Side-chain changes in a minibinder against Ferrimonas phosphinothricin acetyltransferase

The starting design was a helical minibinder of 86 residues that sat against phosphinothricin acetyltransferase from Ferrimonas, mainly through its third and fourth helices. All structures were generated by a model, and binding effects were predicted from them rather than measured.

Target sequence: MIRPYQPGDIPAITAIYNHYVEHEIATFEEVALSDAQMTERLTAIAATYPVLVLEEQGRCVGYAYGNHFKPRSAYRYCAETTVYLAPDCIGGGRGSRLYRALLDALAAQGIREVLGVLTQPNPASAALHQKLGYRHQGTLTAVGFKFGRWLDVAFWQKSLTERKS

Starting design: MEDYEEFFRSPEYEREVEEGLEEAFRRAGDDPEAFYREVARLVARSRFADAPPEERARFAQALYDRAFYGGSPEEAGRRFRRALRR

Backbone model:
Amino acid sequence: MIRPYQPGDIPAITAIYNHYVEHEIATFEEVALSDAQMTERLTAIAATYPVLVLEEQGRCVGYAYGNHFKPRSAYRYCAETTVYLAPDCIGGGRGSRLYRALLDALAAQGIREVLGVLTQPNPASAALHQKLGYRHQGTLTAVGFKFGRWLDVAFWQKSLTERKS
Amino acid sequence: MEDYEEFFRSPEYEREVEEGLEEAFRRAGDDPEAFYREVARLVARSRFADAPPEERARFAQALYDRAFYGGSPEEAGRRFRRALRR
């Protein structure tokens, strides 16, 4: 079931995120968050954007959210999108189902353009964004540094407007 | 400019939320993922279609929260569990 997050989800969300903080390049954060820090972050995001969880058999196996792209008001119809799955639950269409629900929730609140910001290499994430109708817009070379390596960031974009033609 | 804070506290707003939920559930059936799409369509045709993003988001979020949590998590969970096939 894909549903809005609840405070009781915070320990599971924090554990999922901290896996990526500690072991993967998908986030540029390098220090694990506490539950209190995650609570504060998601409370701030949820004031304006959807925060969704994918629940399977009573377990939170992933979460997704929108966030502002930039703070200036002219960007208010644009959102950055983020999805994380528990590392043992990757596959089975989970990522695309959770992401589609997030995109529908963003469209409901009038977001017109969404951005995926992907650290490279991540062929699974690139394939997921392409499947969802995002288009690659460009790559910034060597803008991140993690695990002793310089890392590139790719920007992907999807329009949520009803203009399908 | 419309005063959304007063409207959000009104009986008219509560009625619009309940009517929106009934419509979205009728269109989506027992599929929670279809429900997200139907709420997006509903809000785009509502009085909030052209509202500033913050106010539109507040209405959309109210529909999602009410559908899943009803005013309490236990109540919303029971509603969706009844709608899902066992």

The binder covered the target's N-terminal strand and a neighbouring helix. From binder helix 3, E33 paired with target R97, Y36 lay between the strand and the helix, and A40 met target A107 and A108. Binder helix 4 ran from P53, beside target R76 and Y77, past R56 at the end of the target helix, to F68 and Y69 on the N-terminal segment. L84, in binder helix 5, touched target M1. Each trial mutated the working design, meaning the best binder up to that point.

Trial 1 introduced E33→D/F68→M, which, per the model, probably impaired recognition of the target severely. E33 had rested on target I2 and formed a salt bridge with R97, while F68 had covered target M1 through P4. The variant could not be placed reliably. Aspartate has less reach and methionine lacks a flat ring, so either might have been responsible.

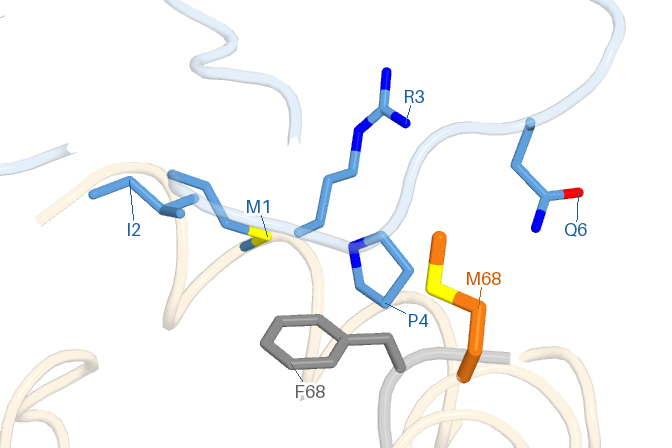
F68→M, overlaid on the earlier pose near target M1 to P4 and Q6, with the old side chain gray, the new one orange and target residues blue. Dashes in these pictures mark polar contacts in a single prediction; a bond that most other predictions lack is treated as absent in the text.

In trial 2, E33→Y/Y36→S/Q61→Y greatly weakened the predicted association relative to the working design. Y36 had hydrogen-bonded to the backbone of target I2 and packed against I2, L52, A101 and D104, whereas Q61 had only grazed the target. No dependable pose emerged, but serine could hardly have filled the space left at position 36, nor tyrosine replaced the charge at 33.

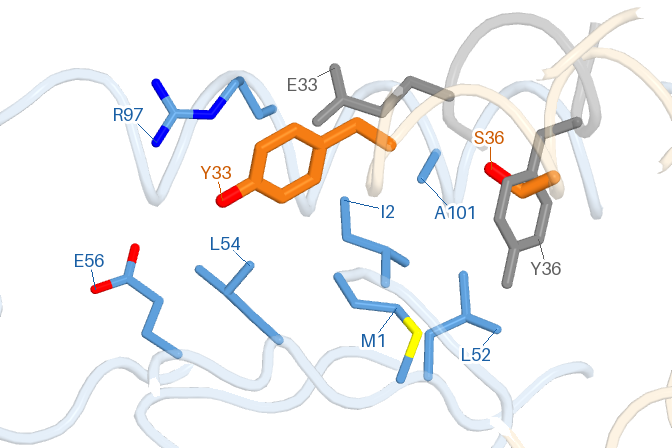
E33→Y/Y36→S beside target I2, L52, R97 and A101.

The Q61→M/F68→T variant of trial 3 was predicted to bind far less tightly than the working design. Its contacts were uncertain. Since Q61 had been peripheral, the likelier cause was the exchange of a broad ring on the target strand for a small polar side chain.

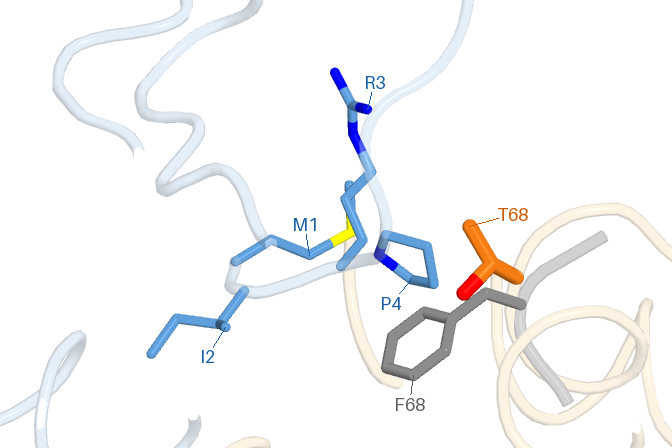
F68→T beside target M1, I2, R3 and P4.

In trial 4, Y64→I/A67→G helped predicted binding. In helix 4, Y64 had lain against target A105 and A108; isoleucine kept A105 and met P4 instead of A108. A compact hydrophobic group may have suited the space between these target segments. Binder P32 and F80 also gained contact with target M1. Position 67 had no persistent contact before or after, although its contribution could not be separated. Both mutations were carried forward.

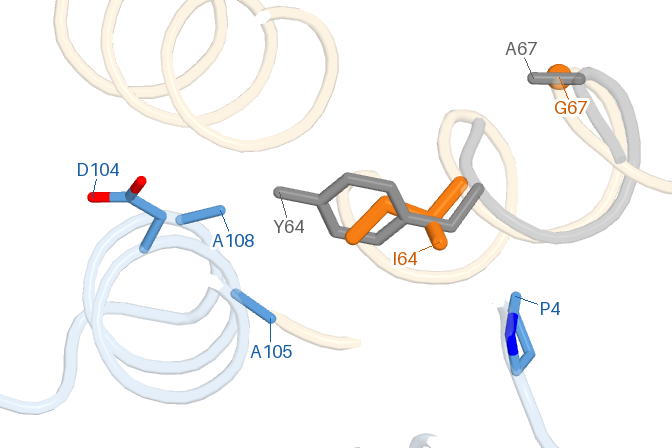
Y64→I/A67→G with target P4, D104, A105 and A108.

Trial 5, R37→K/A60→G, seemed to leave computed affinity much lower. R37 had touched target D104, and A60 had sat against target A108 and Q109. The variant had no trustworthy placement. Lysine preserved the charge, but glycine removed a packing methyl group and may also have loosened helix 4.

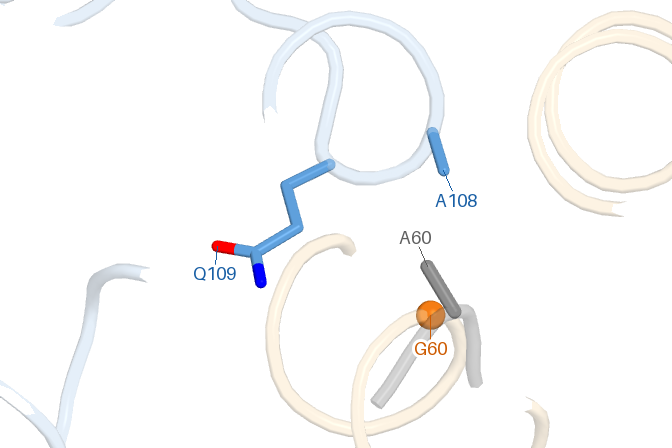
A60→G beside target A108 and Q109.

According to the model, Y36→R/F68→L in trial 6 probably did great harm to recognition. Both rings had lain on the target's N-terminal strand, and no clear arrangement replaced theirs. Arginine would plausibly be ill suited to the nonpolar surface of target I2, L52 and A101, though the smaller leucine may have added to the loss.

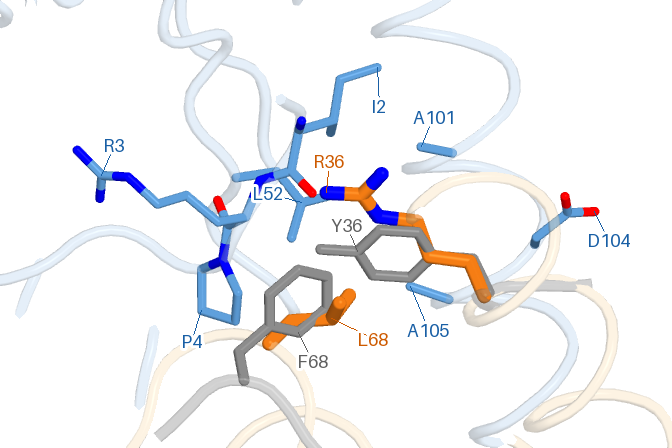
Y36→R/F68→L, overlaid on the earlier pose near target I2, P4, L52 and A101.

Relative to the working design, G20→A/Y36→F/D65→E in trial 7 strengthened the modelled association. Phenylalanine gave up the hydrogen bond to target I2 but still packed against I2, L52 and A101, and now A105 as well. The hydroxyl therefore appeared dispensable on this hydrophobic patch. Binder position 65 only brushed target P4 with either acid, and position 20 had no lasting contact, though alanine may have steadied helix 2. The three mutations entered the working design together, their separate effects unknown.

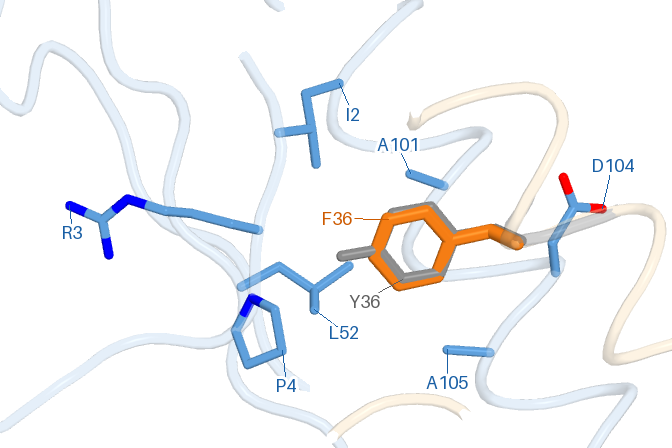
Y36→F among target I2, L52, A101 and A105.

In trial 8, the E33→R/Y69→F variant was expected to bind much more loosely than the working design. Y69 had hydrogen-bonded to target R3 and the backbone of P4, which a phenylalanine side chain cannot do, and arginine at 33 would have faced the like charge of target R97. Without a reliable pose, both explanations remained inferences.

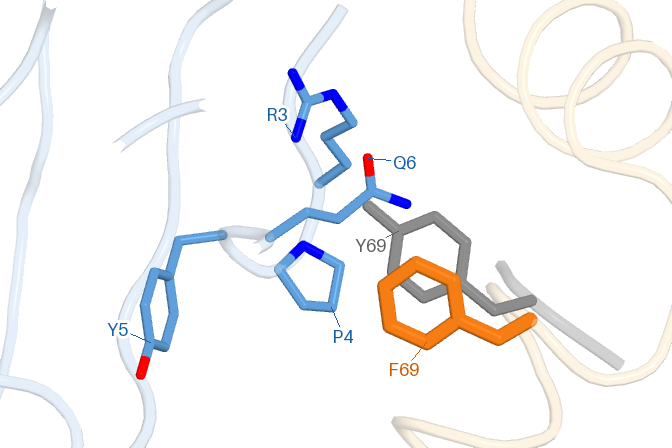
Y69→F beside target R3, P4, Y5 and Q6.

R37→K/R56→W/F80→I, in trial 9, strongly hindered predicted binding. R56 had hydrogen-bonded to the backbone of target A107 and A108, at a helix end where exposed carbonyls suit a positive donor. Tryptophan was unlikely to reproduce this, although the new contacts could not be established. Changes at R37, which touched target D104, and F80, by then only skimming target M1, may also have mattered.

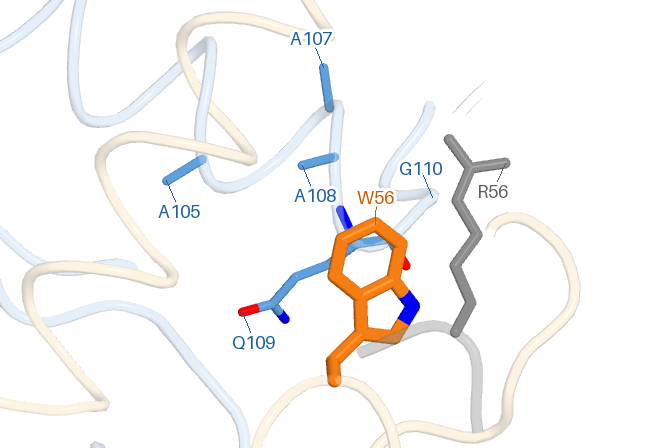
R56→W, overlaid on the earlier pose near target A107 to G110.

In trial 10, A83→S/L84→F appeared to leave predicted affinity about where it was. Position 83 made no steady contact in either form, phenylalanine lost the leucine's hold on target M1, and binder A40 lost target A107. The contact from helix 5 thus seemed to contribute little. Neither mutation was kept.

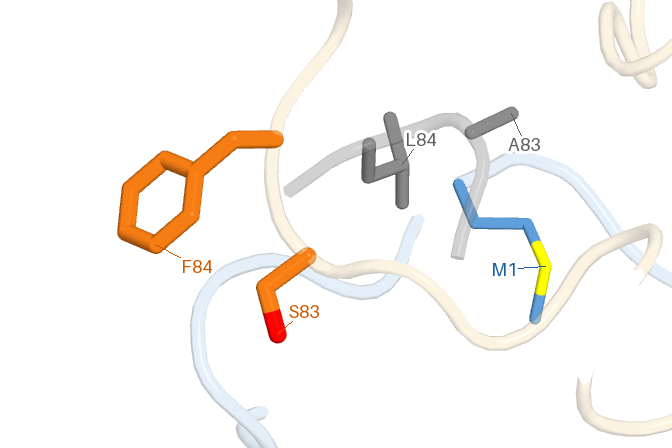
A83→S/L84→F with target M1.

Trial 11 tested F36→L/Q61→I, which, per the model, probably impaired recognition badly. Of target I2, L52, A101 and A105, leucine retained only A101. In the working design, Q61 hydrogen-bonded to target Q109 and the T48 backbone; isoleucine merely leaned on Q109. Binder E33, A40 and I64 also lost packing against target R97, A107 and P4, respectively. Leucine may have been too small to span the patch, loosening the surrounding interface.

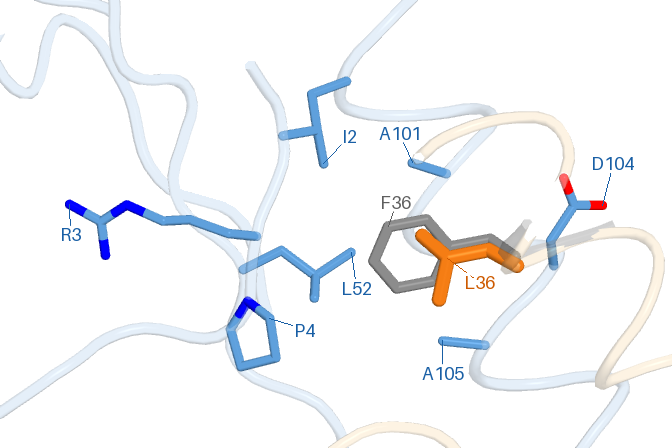
F36→L among target I2, L52, A101 and A105.

Compared with the working design, A40→K/Q61→L in trial 12 did not appreciably alter the predicted association. Lysine kept target A107 and A108 and added a salt bridge to D104, while leucine traded the glutamine's hydrogen bonds for packing against target T48, Y49 and P50. Binder V43 gained target A108, and binder R37 lost D104. Gains and losses may have cancelled, and the pair was not retained.

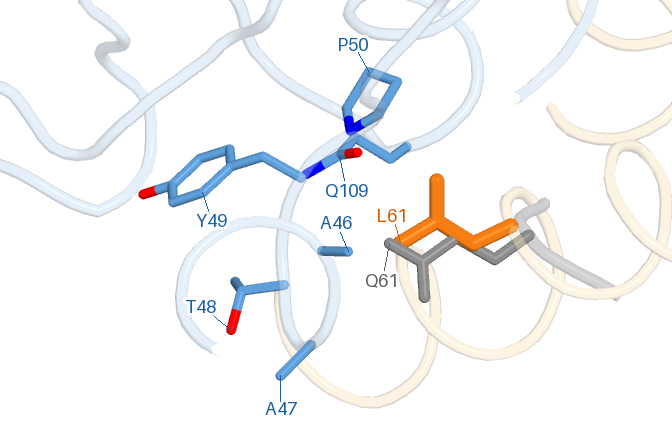
Q61→L beside target T48, Y49, P50 and Q109.

The E33→Q/R56→Q/Y69→M variant of trial 13 was computed to bind far less tightly than the working design. Its position on the target was unresolved. Glutamine can form hydrogen bonds, but it lacks the charges that had suited target R97 and the helix end, and methionine lacks the tyrosine hydroxyl. Any of these losses could have contributed.

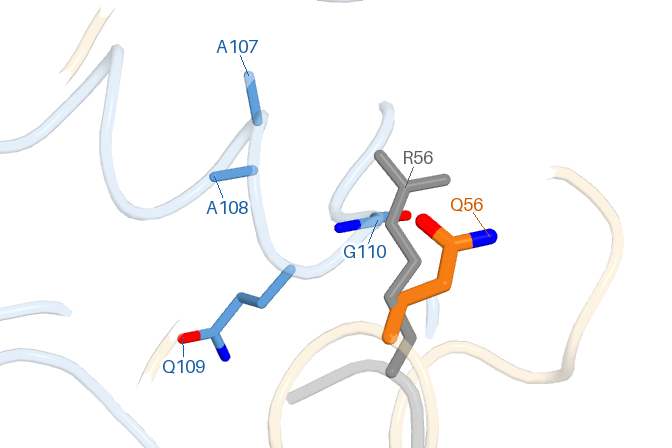
R56→Q beside target A107, A108, Q109 and G110.

In trial 14, A57→R/E74→S aided binding in the model. A57 had touched only target Q109, whereas the longer arginine also reached T48. Position 74, in a binder loop, had no regular contact either way. Meanwhile, binder P32 and R37 lost target M1 and D104, and binder Q61 lost its hydrogen bond to T48. The added reach may have helped, but the contacts did not fully explain the gain. Both mutations joined the working design.

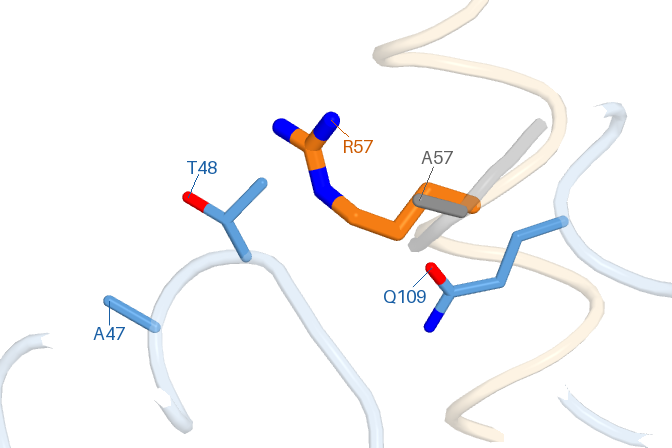
A57→R beside target A47, T48 and Q109.

R37→E/R57→Q/F68→I, in trial 15, seemed to leave modelled affinity far lower. No credible pose was obtained. Glutamate would have put a negative charge near target D104, glutamine shortened the side chain that had reached target T48, and isoleucine removed the ring from target I2, R3 and P4.

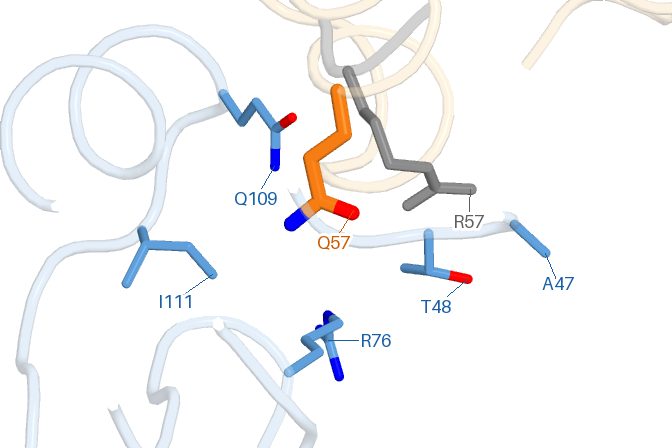
R57→Q with target A47, T48, R76 and Q109.

By the model's account, V43→E/F68→M/Y69→L in trial 16 probably damaged recognition severely. The new contacts were indeterminate, but the variant lacked both adjacent rings that had covered target I2 to P4 and Q6. It also carried a charge where V43 had lightly touched the nonpolar target A108, a possible further cost.

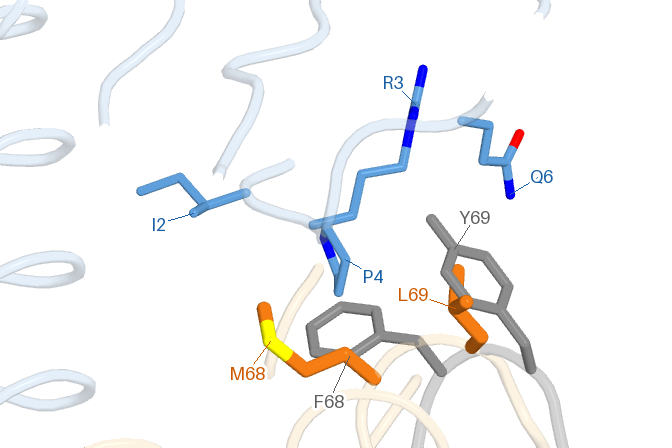
F68→M/Y69→L beside target I2, R3, P4 and Q6.

In trial 17, E33→I/R57→T/F68→A sharply weakened the computed association relative to the working design. The variant found no well-defined placement. Isoleucine could not pair with target R97, threonine offered less reach toward target T48, and alanine would have left the target strand largely uncovered.

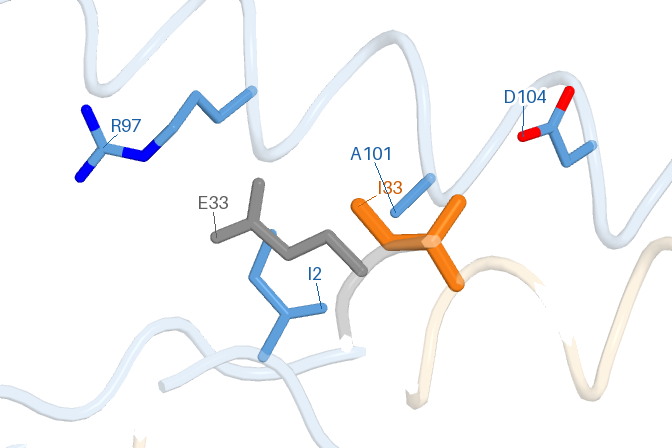
E33→I with target I2, R97, A101 and D104.

The E65→D/F68→L variant of trial 18 was predicted to bind less tightly than the working design. E65 had by then settled against target P4, which the shorter aspartate scarcely reached. Leucine held target R3 and P4 but lost I2. Binder Y69 gained packing and a hydrogen bond with target R3, apparently too little to offset the reduced coverage, and the mutations were not kept.

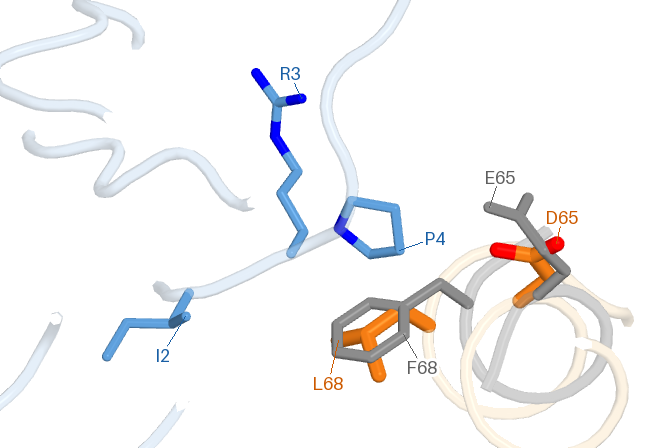
E65→D/F68→L beside target I2, R3 and P4.

The best design overall was therefore that of trial 14, carrying G20→A/Y36→F/A57→R/Y64→I/D65→E/A67→G/E74→S. It was predicted to bind far better than the starting design, with a confidently modelled interface.

Final design: MEDYEEFFRSPEYEREVEEALEEAFRRAGDDPEAFFREVARLVARSRFADAPPEERRRFAQALIERGFYGGSPSEAGRRFRRALRR

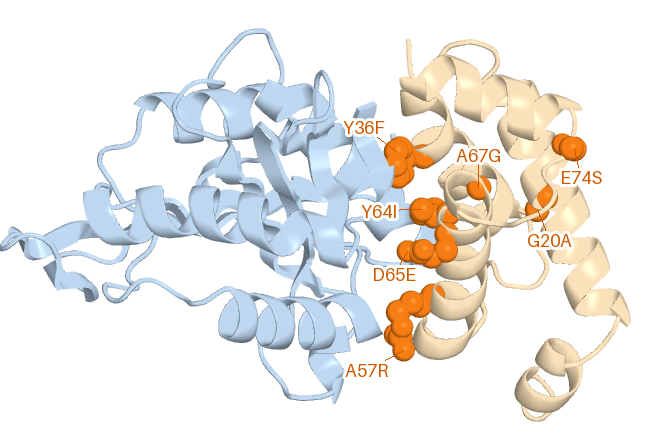
The final complex, with the target pale blue, the binder pale orange and side chains differing from the start as orange spheres.

Taken together, the predictions favored aromatic coverage of the target's N-terminal segment: phenylalanine at binder position 36 against target I2, L52 and A101, phenylalanine at 68 across target I2 to P4, and tyrosine at 69 beside target P4 and Q6. Around these rings, they favored glutamate at 33 for target R97, arginine at 56 for the backbone of target A107 and A108, alanine at 60 and a compact hydrophobic residue at 64. Longer side chains at 57 and 65 accompanied gains, while positions 40, 61 and 84 tolerated some change. The predictions argued against non-aromatic residues at 36 or 68, and against removing the charges at 33 and 56 or the hydroxyl at 69. Because every trial combined mutations, each of these preferences remained an inference, best supported where it recurred, at positions 33, 36 and 68.